# Nanobody changes at the interface with a Nocardioides NTF2 family protein

The target is a nuclear transport factor 2 family protein from Nocardioides.

Target sequence: MLDDPHQVVVRALDALAADLADGDVVAAAEHFVAWGSIWGDELREEALGSAEVAAYLTHVVRGPHTLRWDVEQSWACRRASQVWFVADADVVLRPRGTDGPSERRAARVSGVLVADGGRWRFELFAGFQAAVLPPLRLVGVSP

Starting nanobody, numbered sequentially along the chain: DVQLVESGGGLVQPGGSLRLSCAASESISGTNPMAWYRQGPGEQRELVAVIFPSGSLLYADSVKGRFTISRDNAKNMVYLLMSNLRPEDTAVYYCNRSIKQPWGQGTQVTVSS

The predicted pose of the binder on its target:
């Protein structure tokens, strides 16, 4: 039986968030296909292809908070080996290395997941909010 | 279950070069990204370089232009060629697929005059 598109989206977001919370940039980048992309919510905030995606994710894991998506509702459909989605979620921000309180911010994320190598991987992820990330120029990695 | 063994470290003078090797216990098909990490004295482990299945490379800014990561899938080897070494490159160097995998013993690189 084919997976429920909503569950595909939730599992993909949860798996990415778990690797990011562990600081595992290499594992986090594997959630994207080689030609995959991340698009932030500001102009010129994009990462295209494996190296730029990994650099972007390095920026995320070096930030002061872990993040995860609590999906409240999604509109997802399956087209062949792809799942297209829009999800309304809370971004849950938790300070790294301290017992500070979690912060929740509403966000809309969207993208395309593709079946690849026995798993679902992002071809496109849109809606990373720049306000929850440190400025990219402060990240110590580059292509 | 792939086991990775680092080698090729040693004592080298500033400006020198060294090539580290990472031997895998079984075939690496080129479908996995491979990475080098390092941990200097009193420091946290940091990512140094990644080679992706696509052939794309990622380097820490502190080593870009001086270090080159490469792989030889036929020999199950990953390499880190380090050039123009500096005292701040002194560290234990590790290769791994991800931080969730067991770490090997690493190989010590010491840059000192």
């Amino acid at each position: 039986m084919l997976d429920d598109p909503h569950q595909v989206v939730v599992r993909a977001l949860d798996a990415l968030a778990a690797d990011l919370a562990d600081g595992d940039v290499v594992a986090a980048a594997e959630h994207f296909v080689a030609w995959g992309s991340i698009w932030g919510d500001e102009l010129r905030e994009e990462a295209l292809g494996s190296a730029e995606v990994a650099a972007y994710l390095t920026h995320v894991v070096r930030g002061p908070h872990t993040l995860r998506w609590d999906v409240e509702q999604s509109w997802a459909c399956r087209r062949a080996s792809q799942v297209w989605f829009v999800a309304d979620a809370d971004v849950v921000l938790r300070p790294r290395g301290t017992d500070g309180p979690s912060e929740r911010r509403a966000a809309r994320v969207s993208g395309v997941l593709v079946a690849d190598g026995g798993r679902w991987r992002f071809e496109l992820f849109a809606g990373f909010q720049a306000a929850v990330l440190p400025p990219l120029r402060l990240v110590g990695v580059s292509p | 279950d792939v086991q990775l063994v680092e080698s090729g470290g040693g004592l080298v003078q500033p400006g020198g070069s060294l090539r580290l090797s990472c031997a895998a216990s079984e075939s690496i098909s080129g479908t996995n990204p491979m990475a080098w990490y390092r941990q200097g004295p009193g420091e946290q482990r940091e990512l140094v370089a990644v080679i992706f299945p696509s052939g794309s490379l990622l380097y820490a800014d502190s080593v870009k232009g001086r270090f080159t990561i490469s792989r030889d899938n036929a020999k199950n080897m990953v390499y880190l060629l380090m050039s123009n070494l500096r005292p701040e490159d002194t560290a234990v160097y590790y290769c791994n697929r991800s931080i969730k995998q067991p770490w090997g013993q690493g190989t010590q690189v010491t840059v000192s005059s």

All structures and binding changes here are a model's predictions for each variant's interface, not measurements.

## CDR2 and its neighbors against the target helices

The first variant makes the change L58Y in the binder's CDR2, and predicted affinity increases. Leucine lies against target A54, A55 and V141. Tyrosine keeps both alanines, leaves V141 and hydrogen bonds to target T58, so a ring with a polar tip seems to suit this spot. Elsewhere, binder E46 gains a salt bridge to target R62, while binder S98 loses its hydrogen bond to target D24. This becomes the current lead.

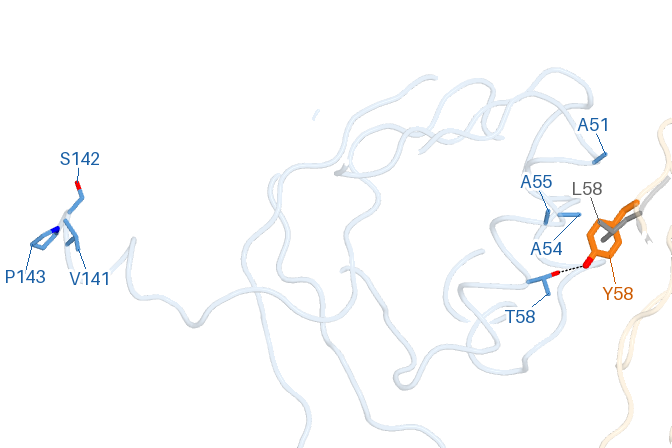
L58Y near target A54, A55, T58 and V141, with the old side chain gray, the new one orange and target residues blue. Only one of the repeated predictions is pictured each time, with dashes for its possible hydrogen bonds; the text counts only contacts that most of the models share.

With P33G, L57R and I99Y together, computed binding goes down sharply. In the lead, binder P33 rests on target V26 and E30, L57 grazes target A51, and I99 sits against target D24. The variant has no reliable placement, and the loss cannot be assigned to one change.

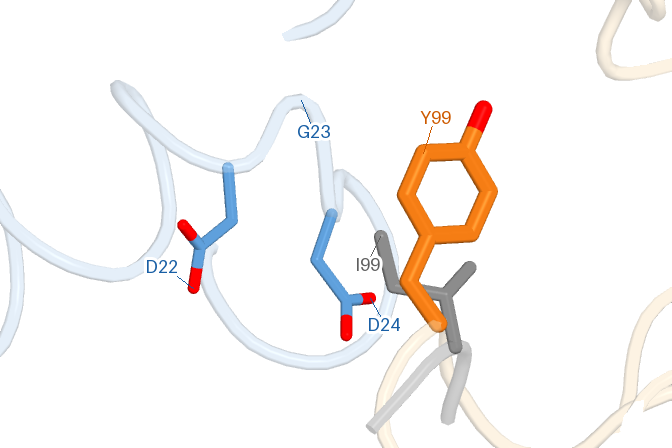
I99Y beside target D22, G23 and D24.

Y58V alone is predicted to impair binding severely, and no convincing complex emerges. Valine is short and has no hydroxyl, so it probably cannot replace tyrosine's coverage of target A54 and A55 or its reach to target T58.

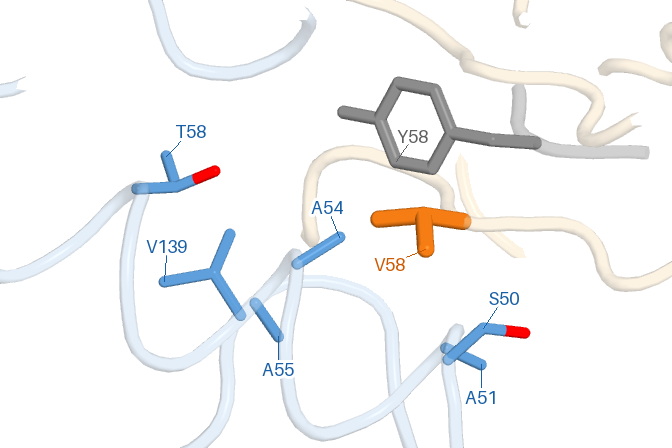
Y58V near target A51, A54, A55 and T58.

Combining V50I, S54D and S56A gives much higher predicted affinity. Binder V50 only brushes target V26, whereas isoleucine, one carbon larger, settles against it. Binder D54 likewise firms up a marginal contact with target A34, and A56 stays at the edge, near target S50 and A51. Binder Y58 also adds packing against target T58. A closer fit is a plausible explanation, though no single change can claim the gain. All three carry forward in the current lead.

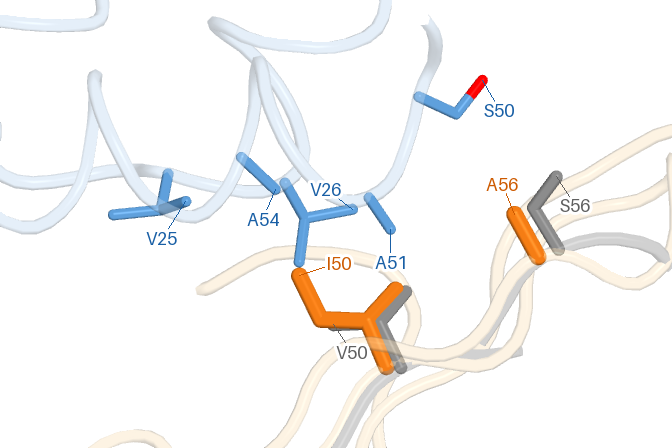
V50I and S56A with target V25, V26, S50, A51 and A54.

The set F52A, L57T and R97S is predicted to be very harmful. Binder F52 normally covers target A29, S50 and A54, small residues that leave room for a ring. The nanobody now binds in another orientation, with A52 just reaching target T58 and R62. Binder positions 57 and 97 lose their faint contacts with target A51 and V26. Removing the ring is a likely cause, but it is not tested alone.

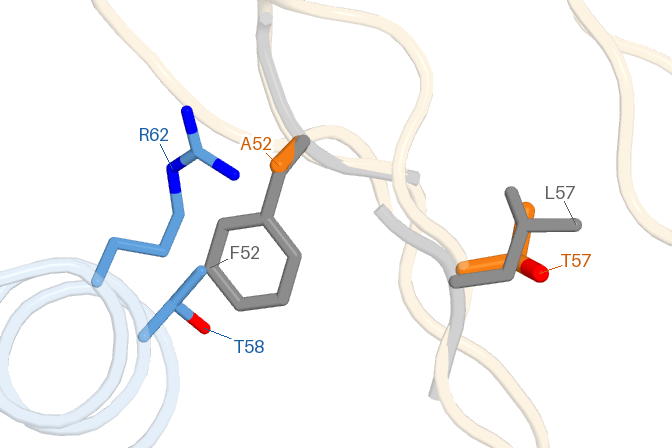
F52A and L57T near target T58 and R62, with the old binder laid onto the new pose.

When Y58V is made in this newer lead, predicted affinity decreases steeply. Valine contacts only target A51, giving up tyrosine's packing on target A54, A55 and T58 and its hydrogen bond. Binder D54 gains a hydrogen bond to target S50 and A56 closes onto target A51, but these evidently do not make up for the ring.

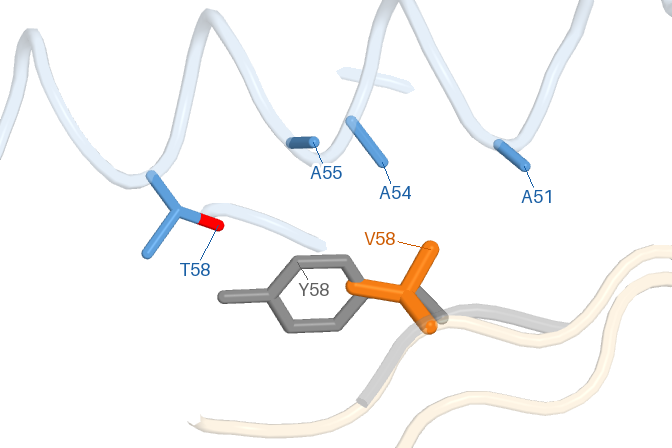
Y58V with target A51, A54, A55 and T58.

## CDR1, CDR3 and the surface around target D24 and V26

For N32S, I50V and I99E, predicted affinity is far lower. The contacts hardly explain it: binder position 32 still skims target E30, position 50 still meets target V26, and position 99 keeps its packing and backbone hydrogen bond with target D24. Adding a negative charge beside an acidic patch may contribute, as may shortening I50.

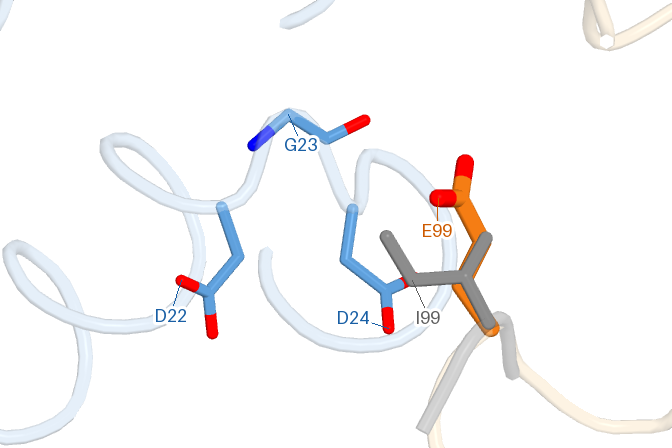
I99E beside target D22, G23 and D24.

P33L, F52I and R97Q are together predicted to impair binding greatly. They replace the proline on target V26 and E30, the ring on target A29, S50 and A54, and an arginine at the fringe of target V26. No dependable pose results, which suggests that keeping binder positions 33 and 52 hydrophobic may not be enough.

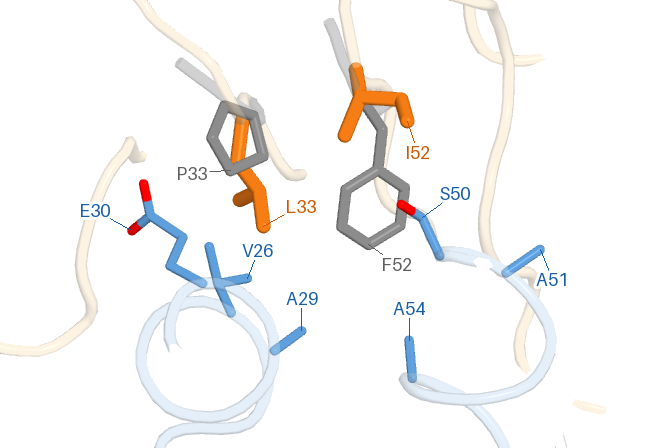
F52I and P33L laid onto the earlier design's pose, near target V26, A29, E30, S50 and A54.

A variant carrying P33E, F52Y and S98E sends computed binding far down, and its position on the target is uncertain. In the lead, binder P33 touches target E30 and S98 again hydrogen bonds to target D24. Both glutamates would therefore face acids, making repulsion a reasonable guess. The effect of F52Y cannot be separated out.

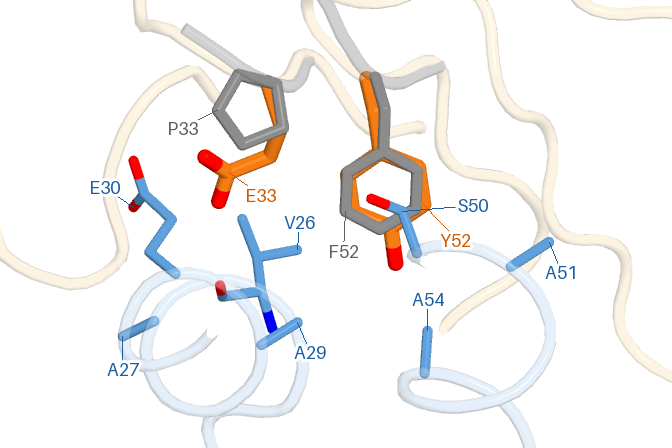
F52Y and P33E laid onto the earlier design's pose, near target V26, A29, E30, S50 and A54.

With A35G, I99F and K100Q, predicted affinity decreases greatly, and there is no trustworthy complex to inspect. Binder K100 forms salt bridges with target D19, D22 and D24 in the lead, which neutral glutamine cannot do. That is the clearest chemical loss, although a bulkier residue on target D24 or a flexible glycine near target V26 could also matter.

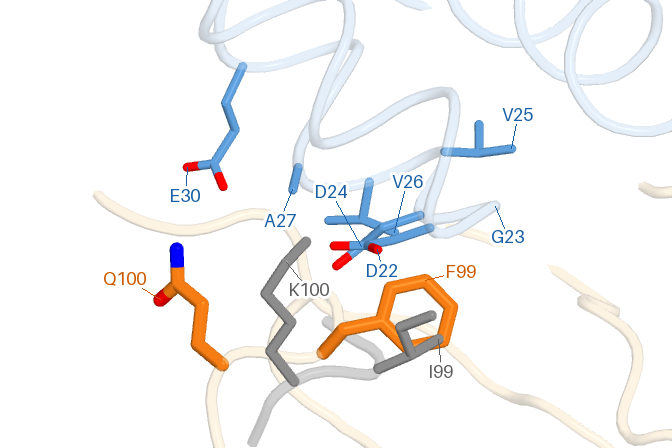
K100Q and I99F laid onto the earlier design's pose, near target D22, G23, D24 and V26.

## The CDR2 edge and the central contacts

L57F is predicted to be harmful. Either side chain makes only glancing contact with target A51, but the neighboring binder Y58 loses its hydrogen bond to target T58. The larger residue may disturb its neighbor while adding nothing itself.

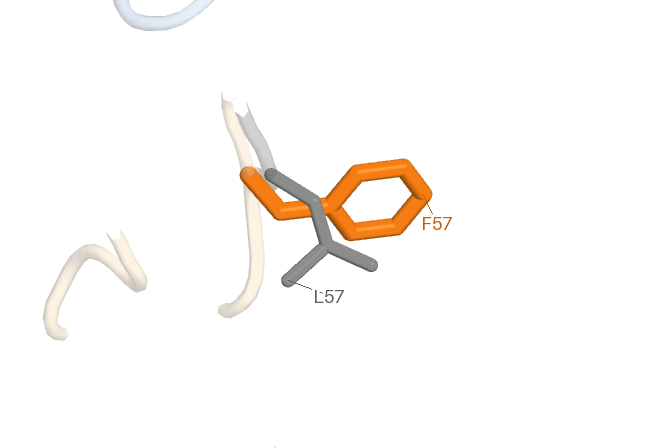
L57F, with no target residue close enough to be drawn.

Making P33W, I50V and I99R together leaves predicted affinity much lower, without a credible pose. Arginine might seem a good partner for target D24, but it comes with a very bulky replacement for the proline on target V26 and E30, plus a shorter side chain on V26. Its own effect remains unknown.

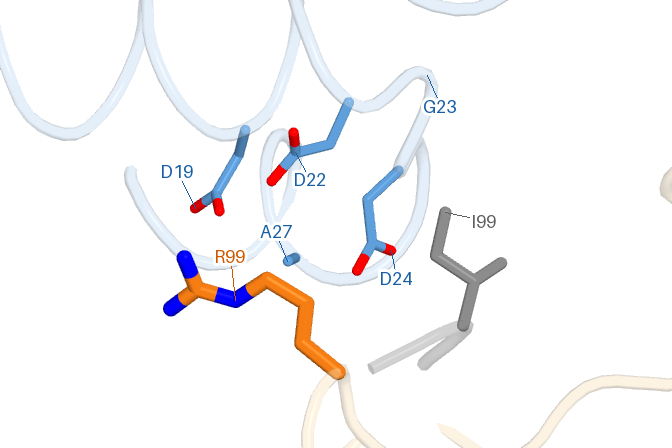
I99R laid onto the earlier design's pose, near target D19, D22 and D24.

On its own, I99E makes computed binding go down. Glutamate preserves the backbone hydrogen bond and the packing against target D24, but brings its carboxylate close to that aspartate. The backbone bond needs no particular side chain, so the cost plausibly comes from the like charges.

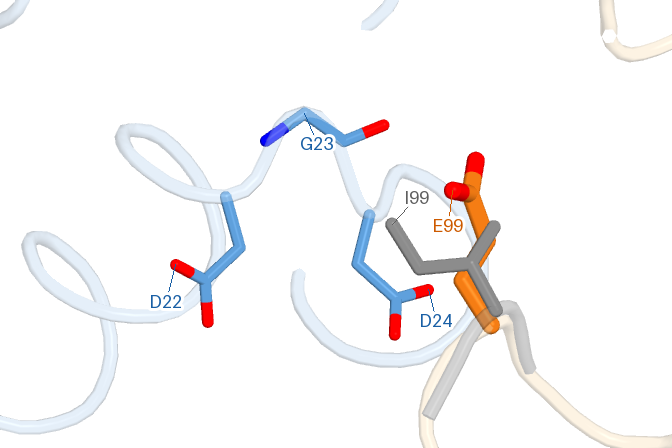
I99E next to target D22, G23 and D24.

The combination F52L, Y58V and S98W is predicted to be highly harmful. The nanobody shifts to another pose, with L52 on target H59, V58 on target P135, and W98 among target V60, L67, A130 and V132. These new contacts apparently cannot replace two aromatic rings on the helices and the serine's hydrogen bond to target D24.

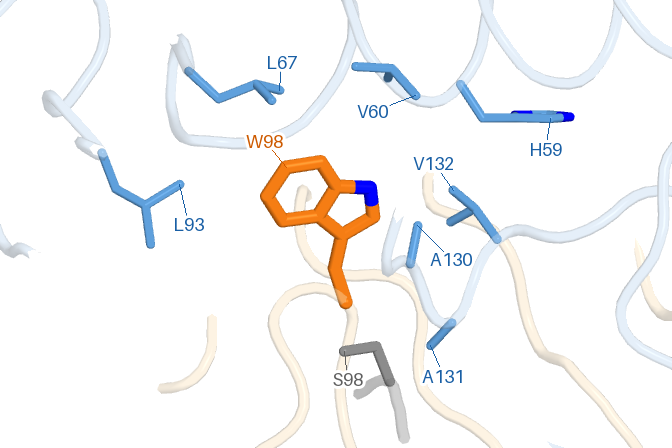
S98W near target V60, L67, A130 and V132, with the old binder laid onto the new pose.

G55D in CDR2 is predicted to improve binding. Neither glycine nor aspartate holds a consistent contact with the target, so the contacts do not explain the gain. An effect on the loop's shape or flexibility is possible. The change joins the current lead.

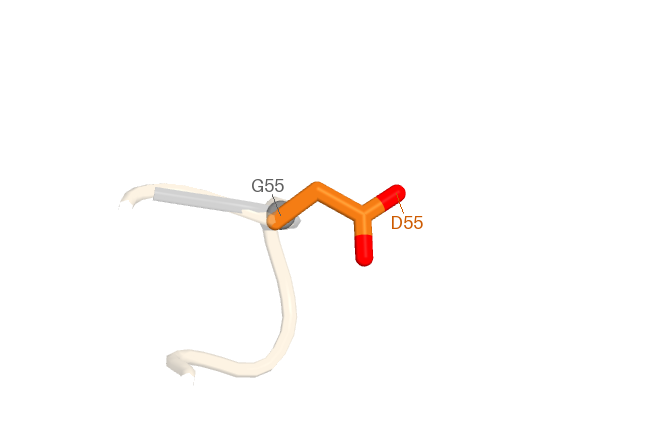
G55D, with no target residue near enough to be drawn.

## The acidic patch and the helical face

L57I, I99E and Q101H together are predicted to be harmless, with binding about level. Binder I57 still grazes target A51, and position 101 stays without a lasting contact. E99 keeps its backbone bond to target D24, with the two negative charges close. Binder S98 trades its hydrogen bond to target D24 for packing on target V26, and K100 lets go of target D22. The contacts do not show why these losses are tolerated. The current lead stays as it is.

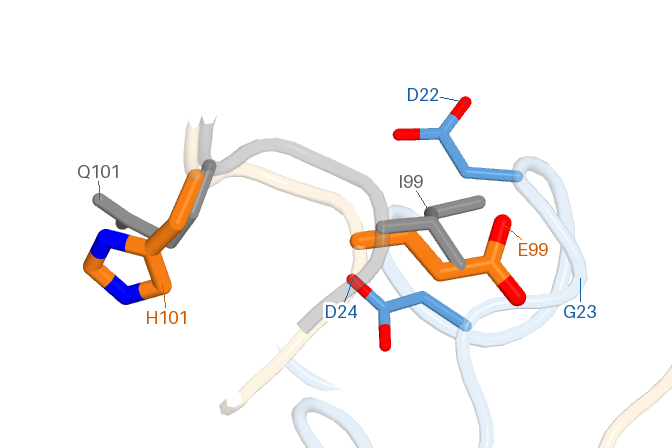
I99E and Q101H near target D22, G23 and D24.

When I99E alone is made in the lead carrying D55, predicted affinity is much lower. Its packing and backbone bond with target D24 persist, but binder S98 again swaps its hydrogen bond for contact with target V26, and K100 loses packing on target D22. No close approach of like charges appears here, so direct repulsion cannot be the whole story. Comparison with the previous variant suggests that L57I, Q101H or both offset the glutamate.

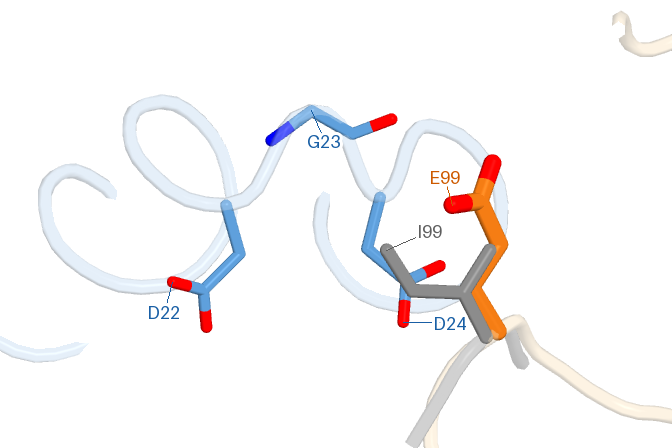
I99E with target D22, G23 and D24.

With F52W, computed binding goes down heavily, and the nanobody cannot be placed with confidence. Phenylalanine fits against target A29, S50 and A54. Tryptophan is also aromatic, but its double ring is probably too large for that space.

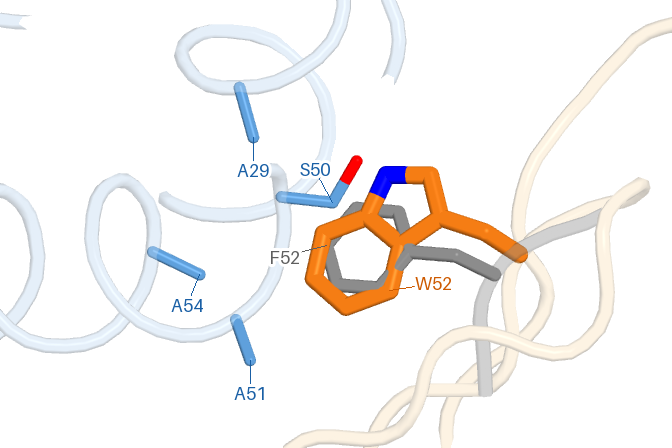
F52W near target A29, S50, A51 and A54.

## What this target wants from a binder

The best design overall carries V50I, S54D, G55D, S56A and L58Y. Its interface is confidently modelled, and its predicted affinity is far higher than the starting nanobody's.

Final sequence: DVQLVESGGGLVQPGGSLRLSCAASESISGTNPMAWYRQGPGEQRELVAIIFPDDALYYADSVKGRFTISRDNAKNMVYLLMSNLRPEDTAVYYCNRSIKQPWGQGTQVTVSS

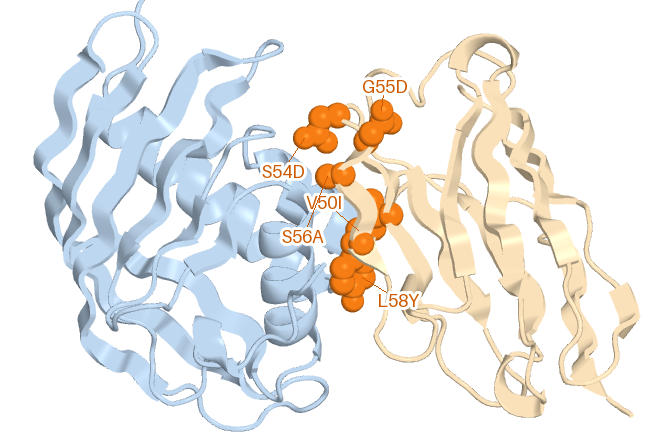
The whole final complex, with the target pale blue, the binder pale orange and side chains that differ from the start as orange spheres.

The predictions favor two aromatic binder residues on the target's small helical side chains: F52 on target A29, S50 and A54, and Y58 on target A54, A55 and T58. Tyrosine's hydrogen bond to T58 is absent from the final model, so its packing may be the more dependable feature. Around these, binder P33 covers target V26 and E30, I50 meets target V26, and framework L47 meets target V25. Binder D54, on target A34, is supported only as a group with I50 and A56, while D55 is predicted to help without a steady contact.

At the acidic patch, the predictions favor a positive K100 reaching target D19, D22 and D24, a small polar S98 bonding to D24, and an uncharged I99 that lies against D24 and bonds to it through the backbone.

They disfavor valine at binder position 58, tryptophan at 52, phenylalanine at 57 and, in most settings, glutamate at 99. Every variant replacing binder P33 or K100 also has far lower predicted affinity, so both are worth keeping, although neither is changed in isolation.